User: The target is a GAD-like domain-containing protein from Gammaproteobacteria.

Target sequence: MNDEYLEFFLSKFGAPTDVVAATSEQVESYRGILPDRLLEYWQQLGFSGFQNGLFWITNPTDFEGVLESFLEETEFADYDHYHVIARSAYGELYLWGEKTGYSLSIIPHLNWIKTNKGSESDIAKGNQDVA

Starting minibinder: SSEKARKLKEALAEALMNGATPDELVEIFKKYGVKRITKQIAIDLRFHFEVYVLLGGDPSDFSKPLDEYMDFSEIEDDDDN

Structure prediction before any mutation:
């Protein structure tokens, strides 16, 4: 797909500074699991880094072990089936839930879970204050 | 509180769509009375915007999901530094 989405993304976030191609097999293995727009970005941009590594589109398969181990001891192990779809240079992993969508991110080296839904989504160790 | 929060969210979303820097985002928060704002919070907001776009979000609508990323319910009364 085109083109307005891709042009906007590139205009605001830049061309990839580190390119890792995604294969058709990788894309099709997540068909129906992840949003179609994200899969289009995989095809067009790959699992690539941007802004000299500040932000990465991630292959969720590479993070399955880390994610499972991290969530295992939390309430989120039973909430949904999550996938790491992006990461930042600060160690944050952004998650897509198959049932819940984009509601959660984690920072494993800080042992933090952050929710995208305000106070109801507060988890004792993952709460992000606005103060 | 809800009107000021709504205007802040619209200002932040507009700024993000126009490529605002973290410093510019901090100034917007301060304009709306949020005094305990860090540059890291503004940087995190930019990453959330990036993910939103990756997921197929319409950049012009980002003010709507902002409640999903941050709690705006108490921002207007936070005078502390």
């Amino acid at each position: 797909m085109n083109d307005e989405y891709l042009e906007f993304f590139l205009s605001k976030f830049g061309a990839p500074t580190d390119v890792v191609a995604a294969t058709s097999e990788q894309v099709e293995s997540y068909r129906g699991i992840l949003p179609d727009r994200l899969l289009e970005y995989w095809q067009q941009l790959g699992f690539s880094g941007f802004q000299n590594g500040l932000f990465w589109i991630t292959n969720p398969t590479d993070f399955e072990g880390v994610l499972e181990s991290f969530l295992e001891e939390t309430e989120f192990a039973d909430y949904d089936h999550y996938h790491v779809i992006a990461r930042s240079a600060y160690g944050e992993l952004y998650l897509w839930g198959e049932k819940t969508g984009y509601s959660l991110s984690i920072i494993p080296h800080l042992n933090w879970i952050k929710t995208n839904k305000g106070s109801e989504s507060d988890i004792a160790k993952g709460n992000q204050d606005v103060a | 509180s809800s009107e000021k929060a709504r205007k802040l969210k619209e200002a932040l979303a507009e700024a993000l769509m126009n490529g605002a820097t973290p410093d510019e985002l901090v100034e917007i928060f301060k304009k709306y009375g949020v005094k305990r704002i860090t540059k890291q919070i503004a940087i995190d907001l930019r990453f959330h915007f990036e993910v939103y776009v990756l997921l197929g979000g319409d950049p012009s609508d980002f003010s709507k999901p902002l409640d999903e990323y941050m709690d705006f319910s108490e921002i207007e009364d936070d005078d502390d530094n």

Expert: All structures and effects on binding here are computed predictions, plausible but unmeasured.

User: In the first trial, how is binding affected by F47->Y/L55->F/D78->S?

Expert: Very negatively, the predictions say. Binder F47 originally rests against target L54, F55, S88 and Y90, and binder L55 against target P35, W96 and Y102, while binder D78 has no stable partner. The variant cannot be placed reliably. The larger side chains may crowd their sites, but no single mutation can be blamed. The starting design remains the template, the best so far and the basis for the next trial.

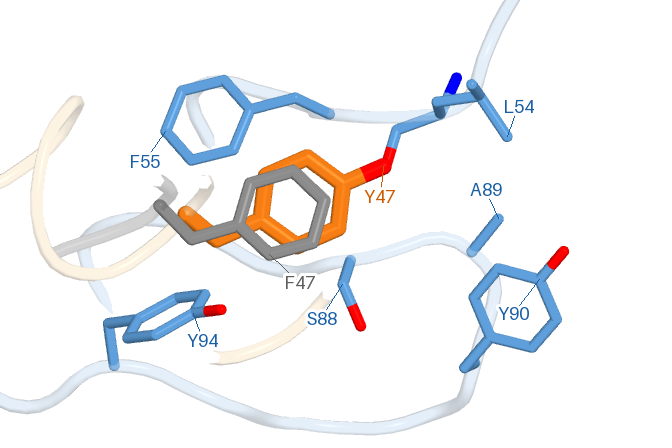
Binder F47->Y near target L54, F55, S88 and Y90, with the old side chain gray, the new one orange and target residues blue. Dashes in these pictures mark polar contacts in a single prediction; the text goes by what most predictions agree on, which may be fewer bonds.

User: Does the E50->H/Y69->I variant hold on to the target more tightly?

Expert: Seemingly not; its predicted grip loosens greatly. In the template, binder E50 lies against target F13 and F55, and binder Y69 against target Y102 and N116. No convincing complex emerges after the mutations. A rigid histidine may fit poorly between the phenylalanines, or isoleucine may lack the tyrosine's reach. Both are dropped.

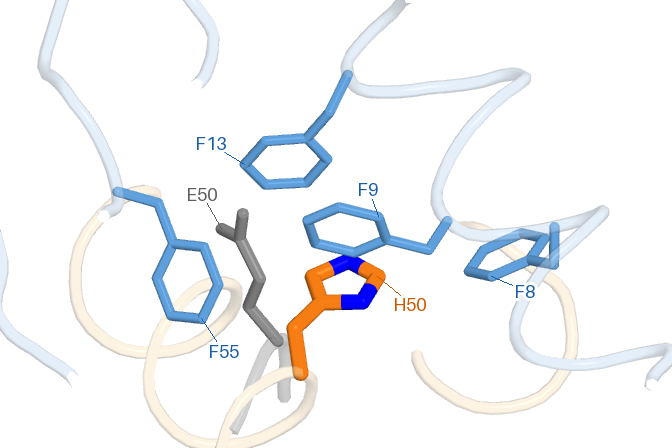
Binder E50->H among target F8, F9, F13 and F55.

User: Verdict on E50->A/V51->I?

Expert: Beneficial, as modelled. Binder A50 still touches target F13 and F55, plausibly without the cost of burying a charge among aromatic rings. Binder I51 keeps valine's contacts with target F55, Y94 and Y102 and, being a carbon larger, also reaches A86. Nearby, binder V53 shifts from target F13 to F9, and binder L54 gains a backbone hydrogen bond with target L38. The pair shares the credit and enters the template.

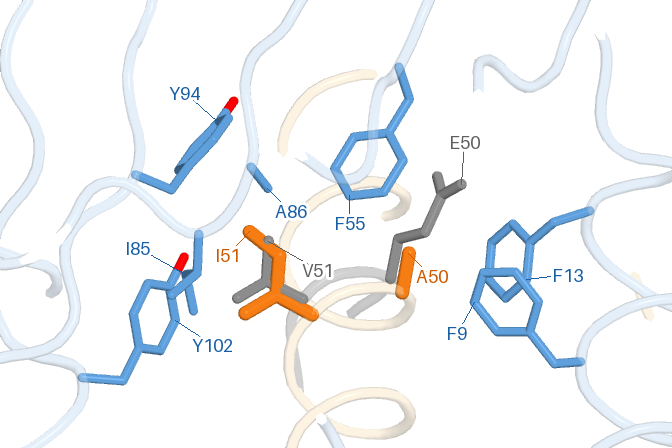
Binder E50->A/V51->I with target F13, F55, A86, Y94 and Y102.

User: Is L54->F/M70->W/D71->L deleterious to binding?

Expert: Yes, severely so in the prediction. Binder L54 nestles among target F9, Y41, F55 and I57; phenylalanine loses target F55 and the backbone bond to L38, suggesting a poorer fit. In the binder's loop, W70 gains contact with target K114 and a backbone bond to T115, while L71 removes a like-charge pairing with target E120. Those apparent gains do not rescue the variant, so the template stands.

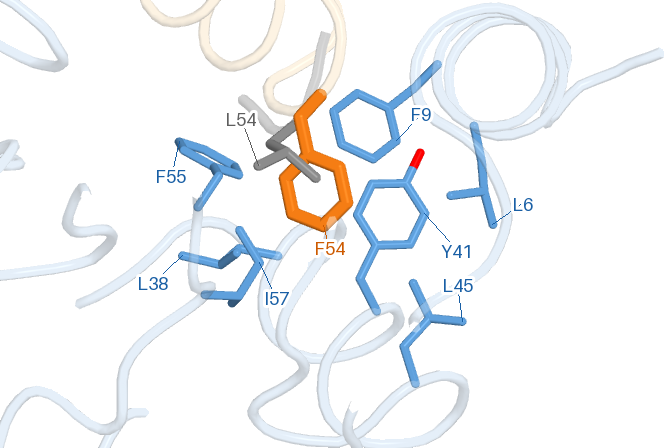
Binder L54->F amid target F9, L38, Y41, F55 and I57.

User: Is L55->K/L66->R likely to be harmful to binding?

Expert: Yes, it is expected to be very harmful. Binder L55 covers a hydrophobic patch of target P35, I85, W96 and Y102, whereas binder L66 makes no lasting contact. The variant finds no dependable position. Burying lysine's charge in that patch is a likely cause, though the arginine could also disturb the binder's fold. Neither is kept.

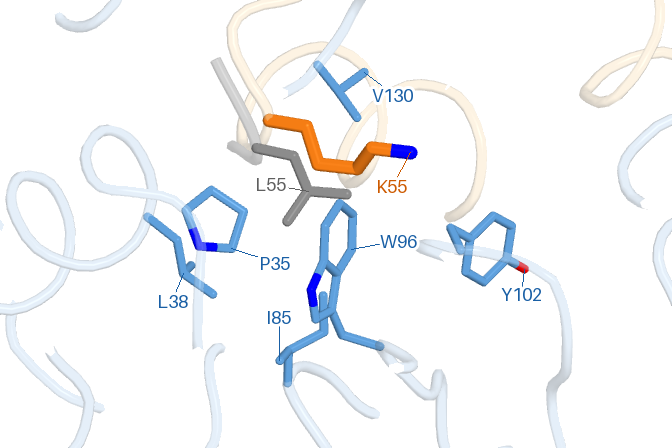
Binder L55->K beside target P35, I85, W96 and Y102.

User: How is binding affected by R46->F/H48->F/Y69->N?

Expert: Negatively, by a wide predicted margin. Binder R46 only grazes the target, but binder H48 hydrogen-bonds to target Y102, and binder Y69 leans on target Y102 and N116. Phenylalanine cannot form that bond and asparagine offers less surface, which may be why the variant's placement is uncertain. The template is unchanged.

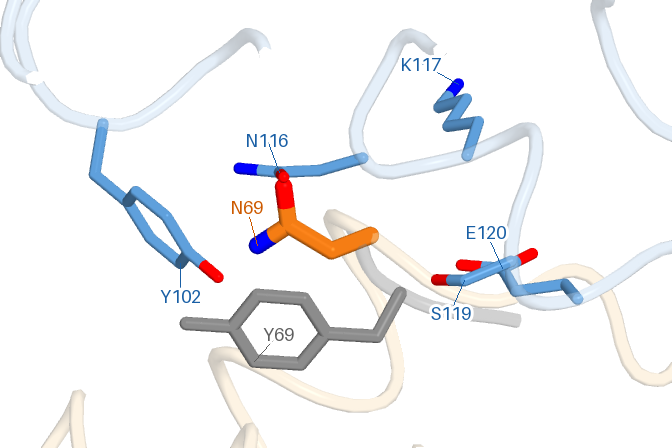
Binder Y69->N near target Y102, N116 and K117, with the variant laid onto the template's pose.

User: Does D44->E/V53->I give a tighter hold?

Expert: Seemingly yes; the modelled grip tightens. Binder E44 stays near the like charge of target E92, and binder I53 touches target F8 and F9 as valine does. The gains lie elsewhere: binder A50 meets target F9, and binder D58 contacts and hydrogen-bonds to target Y5. The slightly larger side chains may seat the helix better. Both join the template.

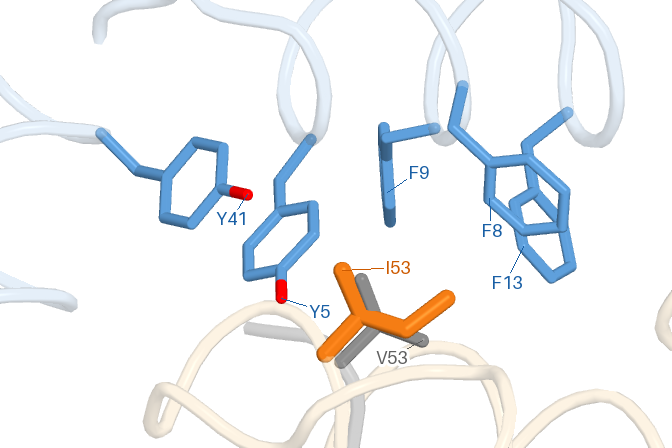
Binder V53->I beside target Y5, F8 and F9.

User: Verdict on R46->K/F47->H?

Expert: Neutral, by prediction. Binder K46 keeps target F13 but loses arginine's hydrogen bond to the backbone of target K12. Binder H47 keeps target L54, F55, S88 and Y94, gives up Y90 and adds a hydrogen bond to Y94. Gains and losses may cancel, and the template stays as it is.

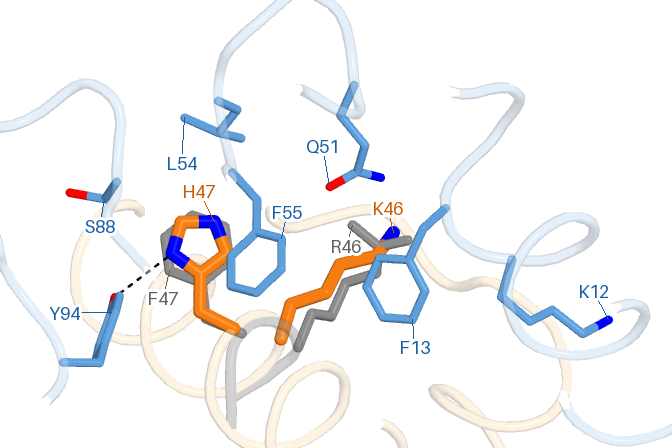
Binder R46->K/F47->H with target K12, F13, L54, F55 and Y94.

User: Is P59->A/M70->A deleterious to binding?

Expert: Yes, the computed loss is large. Binder P59 sits against target Y5 and F8; alanine retains only F8, and binder D58 loses its hydrogen bond to Y5. Binder M70 has little contact to lose. Proline's rigid ring may organize this corner, although the trial does not isolate it. Both mutations are discarded.

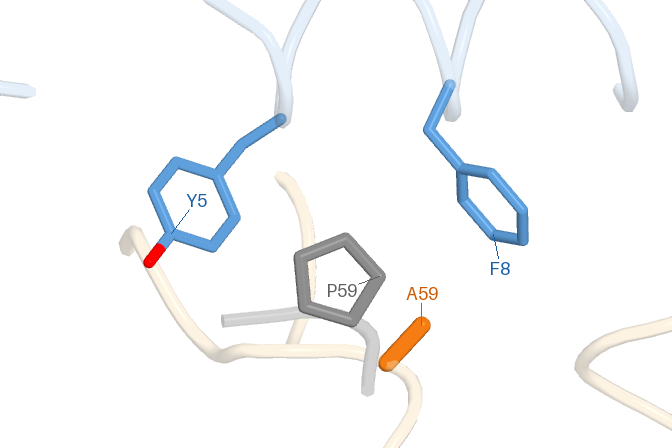
Binder P59->A next to target Y5 and F8.

User: Is R46->Y/F49->S likely to harm binding?

Expert: Yes, serious harm is predicted. Binder Y46 preserves the bond to target K12's backbone and the contact with F13. Binder S49, however, trades phenylalanine's packing against target F8 and F13 for a hydrogen bond to K12, and binder M17 loses its hold on target F8 and K12. A small polar group probably cannot replace the ring. The template stands.

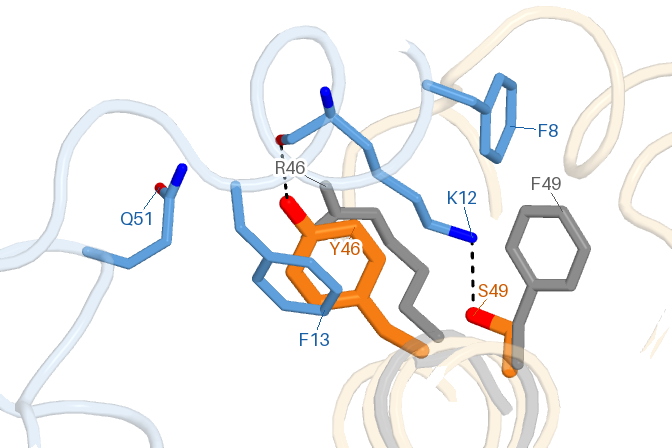
Binder R46->Y/F49->S with target F8, K12, F13 and Q51.

User: How is binding affected by I43->L/H48->V/D67->Q?

Expert: Very negatively, as computed. Binder I43 and D67 only skim the target, while binder H48 hydrogen-bonds to target Y102 and touches N116. Valine cannot supply that bond and is less suited to a helix, but with no trustworthy structure for the complex, this explanation is tentative. None of the mutations carries forward.

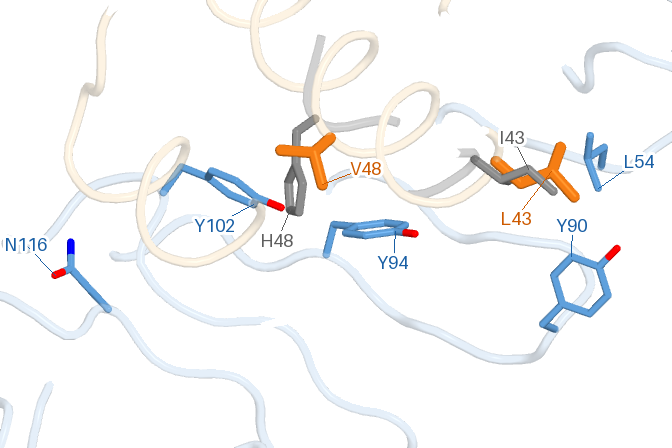
Binder I43->L/H48->V near target L54, Y90, Y102 and N116.

User: Does the Q40->L/F47->H/Y69->F variant hold on more tightly?

Expert: Seemingly yes; predicted binding improves. Binder L40 presents a more hydrophobic surface to target Y90, binder H47 again swaps contact with Y90 for a hydrogen bond to target Y94, and binder F69 keeps target Y102 and N116 without a hydroxyl. Binder I43 also gains target L54, and binder E68 forms a backbone bond with target K117. Since F47->H is neutral alongside R46->K, it cannot simply take the credit. All three enter the template.

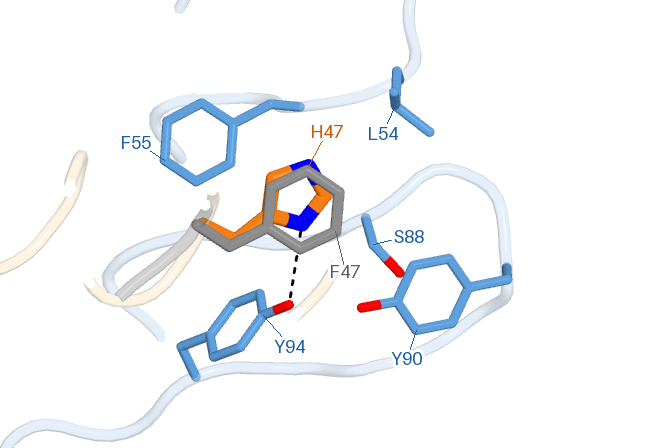
Binder F47->H among target L54, F55, S88, Y90 and Y94.

User: Verdict on L54->F/D71->E?

Expert: Strongly detrimental, in the prediction. Binder F54 keeps leucine's packing partners and adds target L45 and F50, but loses the backbone bond to target L38. Binder E71 hardly reaches the target. Meanwhile, binder E68 parts from target K117, and binder F69 from target Y102 and N116. Both variants with this phenylalanine fare badly, so its bulk may displace the binder. The template keeps its leucine and aspartate.

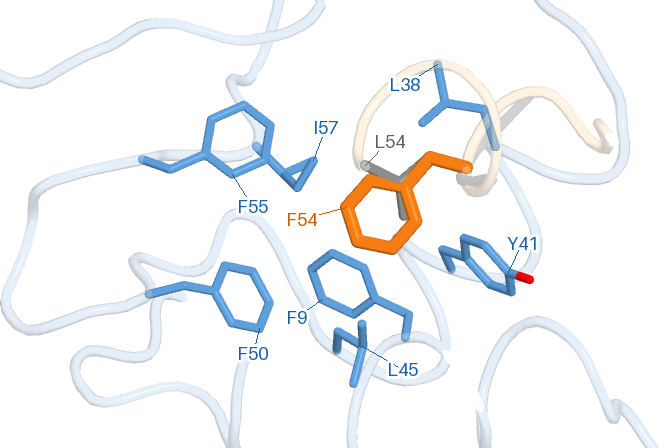
Binder L54->F with target F9, Y41, L45, F50, F55 and I57.

User: Is H47->M/F49->T deleterious to binding?

Expert: Yes, modelled binding falls sharply. Binder M47 retains target L54 and F55 but loses S88 and Y94, hydrogen bond included. Binder T49 merely brushes target F13, where phenylalanine engages both F8 and F13. Either lost ring could matter, though this echoes the trial containing F49->S. Neither mutation is adopted.

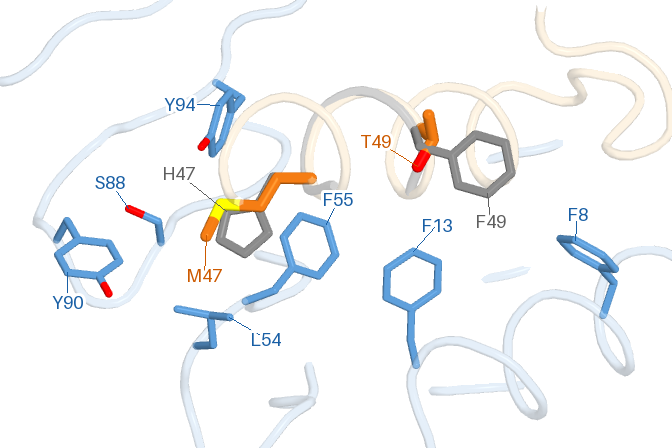
Binder H47->M/F49->T with target F8, F13, F55, S88 and Y94.

User: Is L40->K/E68->A likely to be harmful?

Expert: Yes, it is predicted to weaken binding. Binder K40 still lies against target Y90, while binder A68 loses the backbone bond to target K117 and only grazes N116. Alanine has the same backbone groups as glutamate, so the loss presumably reflects a local shift. The template is retained.

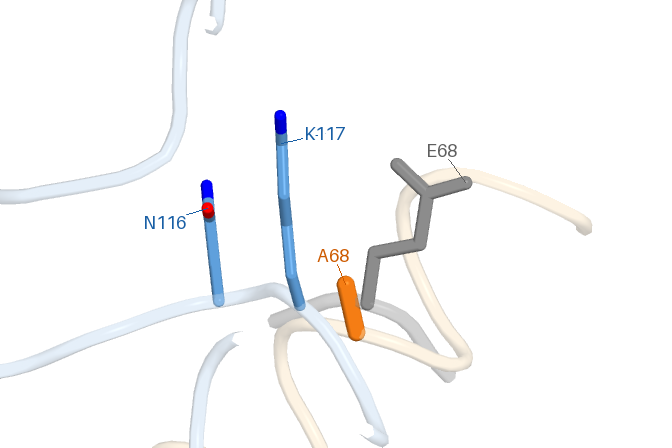
Binder E68->A beside target N116 and K117.

User: How is binding affected by G57->R/P65->V/E74->G?

Expert: Positively, according to the prediction. Binder R57 only skirts target Y5 and W96, and binder positions 65 and 74 have no stable contact before or after. Elsewhere, binder E44 gains target K114 and binder I53 gains target Y5, while binder A50 loses target F9 and binder L54 loses its bond to target L38. These contacts do not clearly explain the improvement. All three mutations are kept.

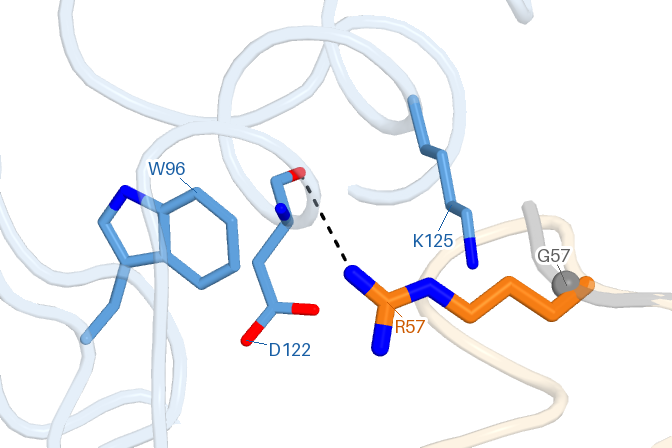
Binder G57->R with target W96, D122 and K125.

User: Which design is best overall?

Expert: The current template, predicted to bind far better than the start. It carries Q40->L/D44->E/F47->H/E50->A/V51->I/V53->I/G57->R/P65->V/Y69->F/E74->G.

Its sequence: SSEKARKLKEALAEALMNGATPDELVEIFKKYGVKRITKLIAIELRHHFAIYILLGRDPSDFSKVLDEFMDFSGIEDDDDN

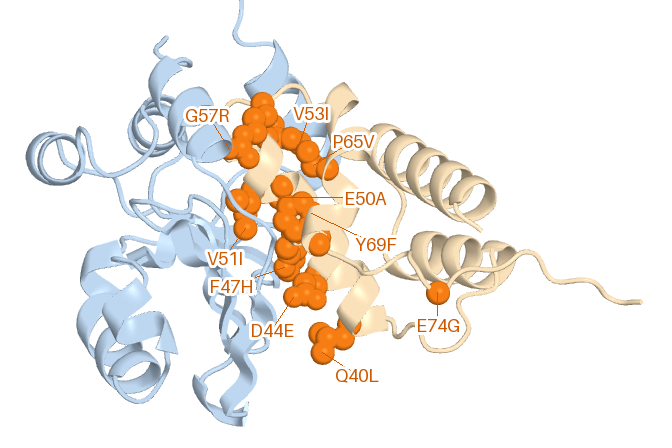
The whole final complex, with the target pale blue, the binder pale orange and side chains that differ from the start as orange spheres.

User: What does this target want from a binder?

Expert: The predictions favor a helix with closely fitted hydrophobic side chains facing the target's aromatic surface. That means a ring at binder 49 for target F8 and F13, a small nonpolar residue at binder 50, and isoleucines at binder 51 and 53. Leucine suits binder 54, among target F9, Y41, F55 and I57, and binder 55, against target P35, W96 and Y102.

Around this core, they favor hydrogen bonds from binder H47 and H48 to target Y94 and Y102 respectively, although phenylalanine also serves at 47. At the edges, binder P59 covers target Y5 and F8, binder L40 meets target Y90, a ring at binder 69 rests on target Y102 and N116, and the backbone of binder E68 pairs with target K117.

On the binder, they disfavor phenylalanine at 54, added bulk or charge at 55, small polar residues at 49, nonaromatic residues at 69, and replacing H48 or P59. Because every trial combines mutations, each of these preferences remains an inference.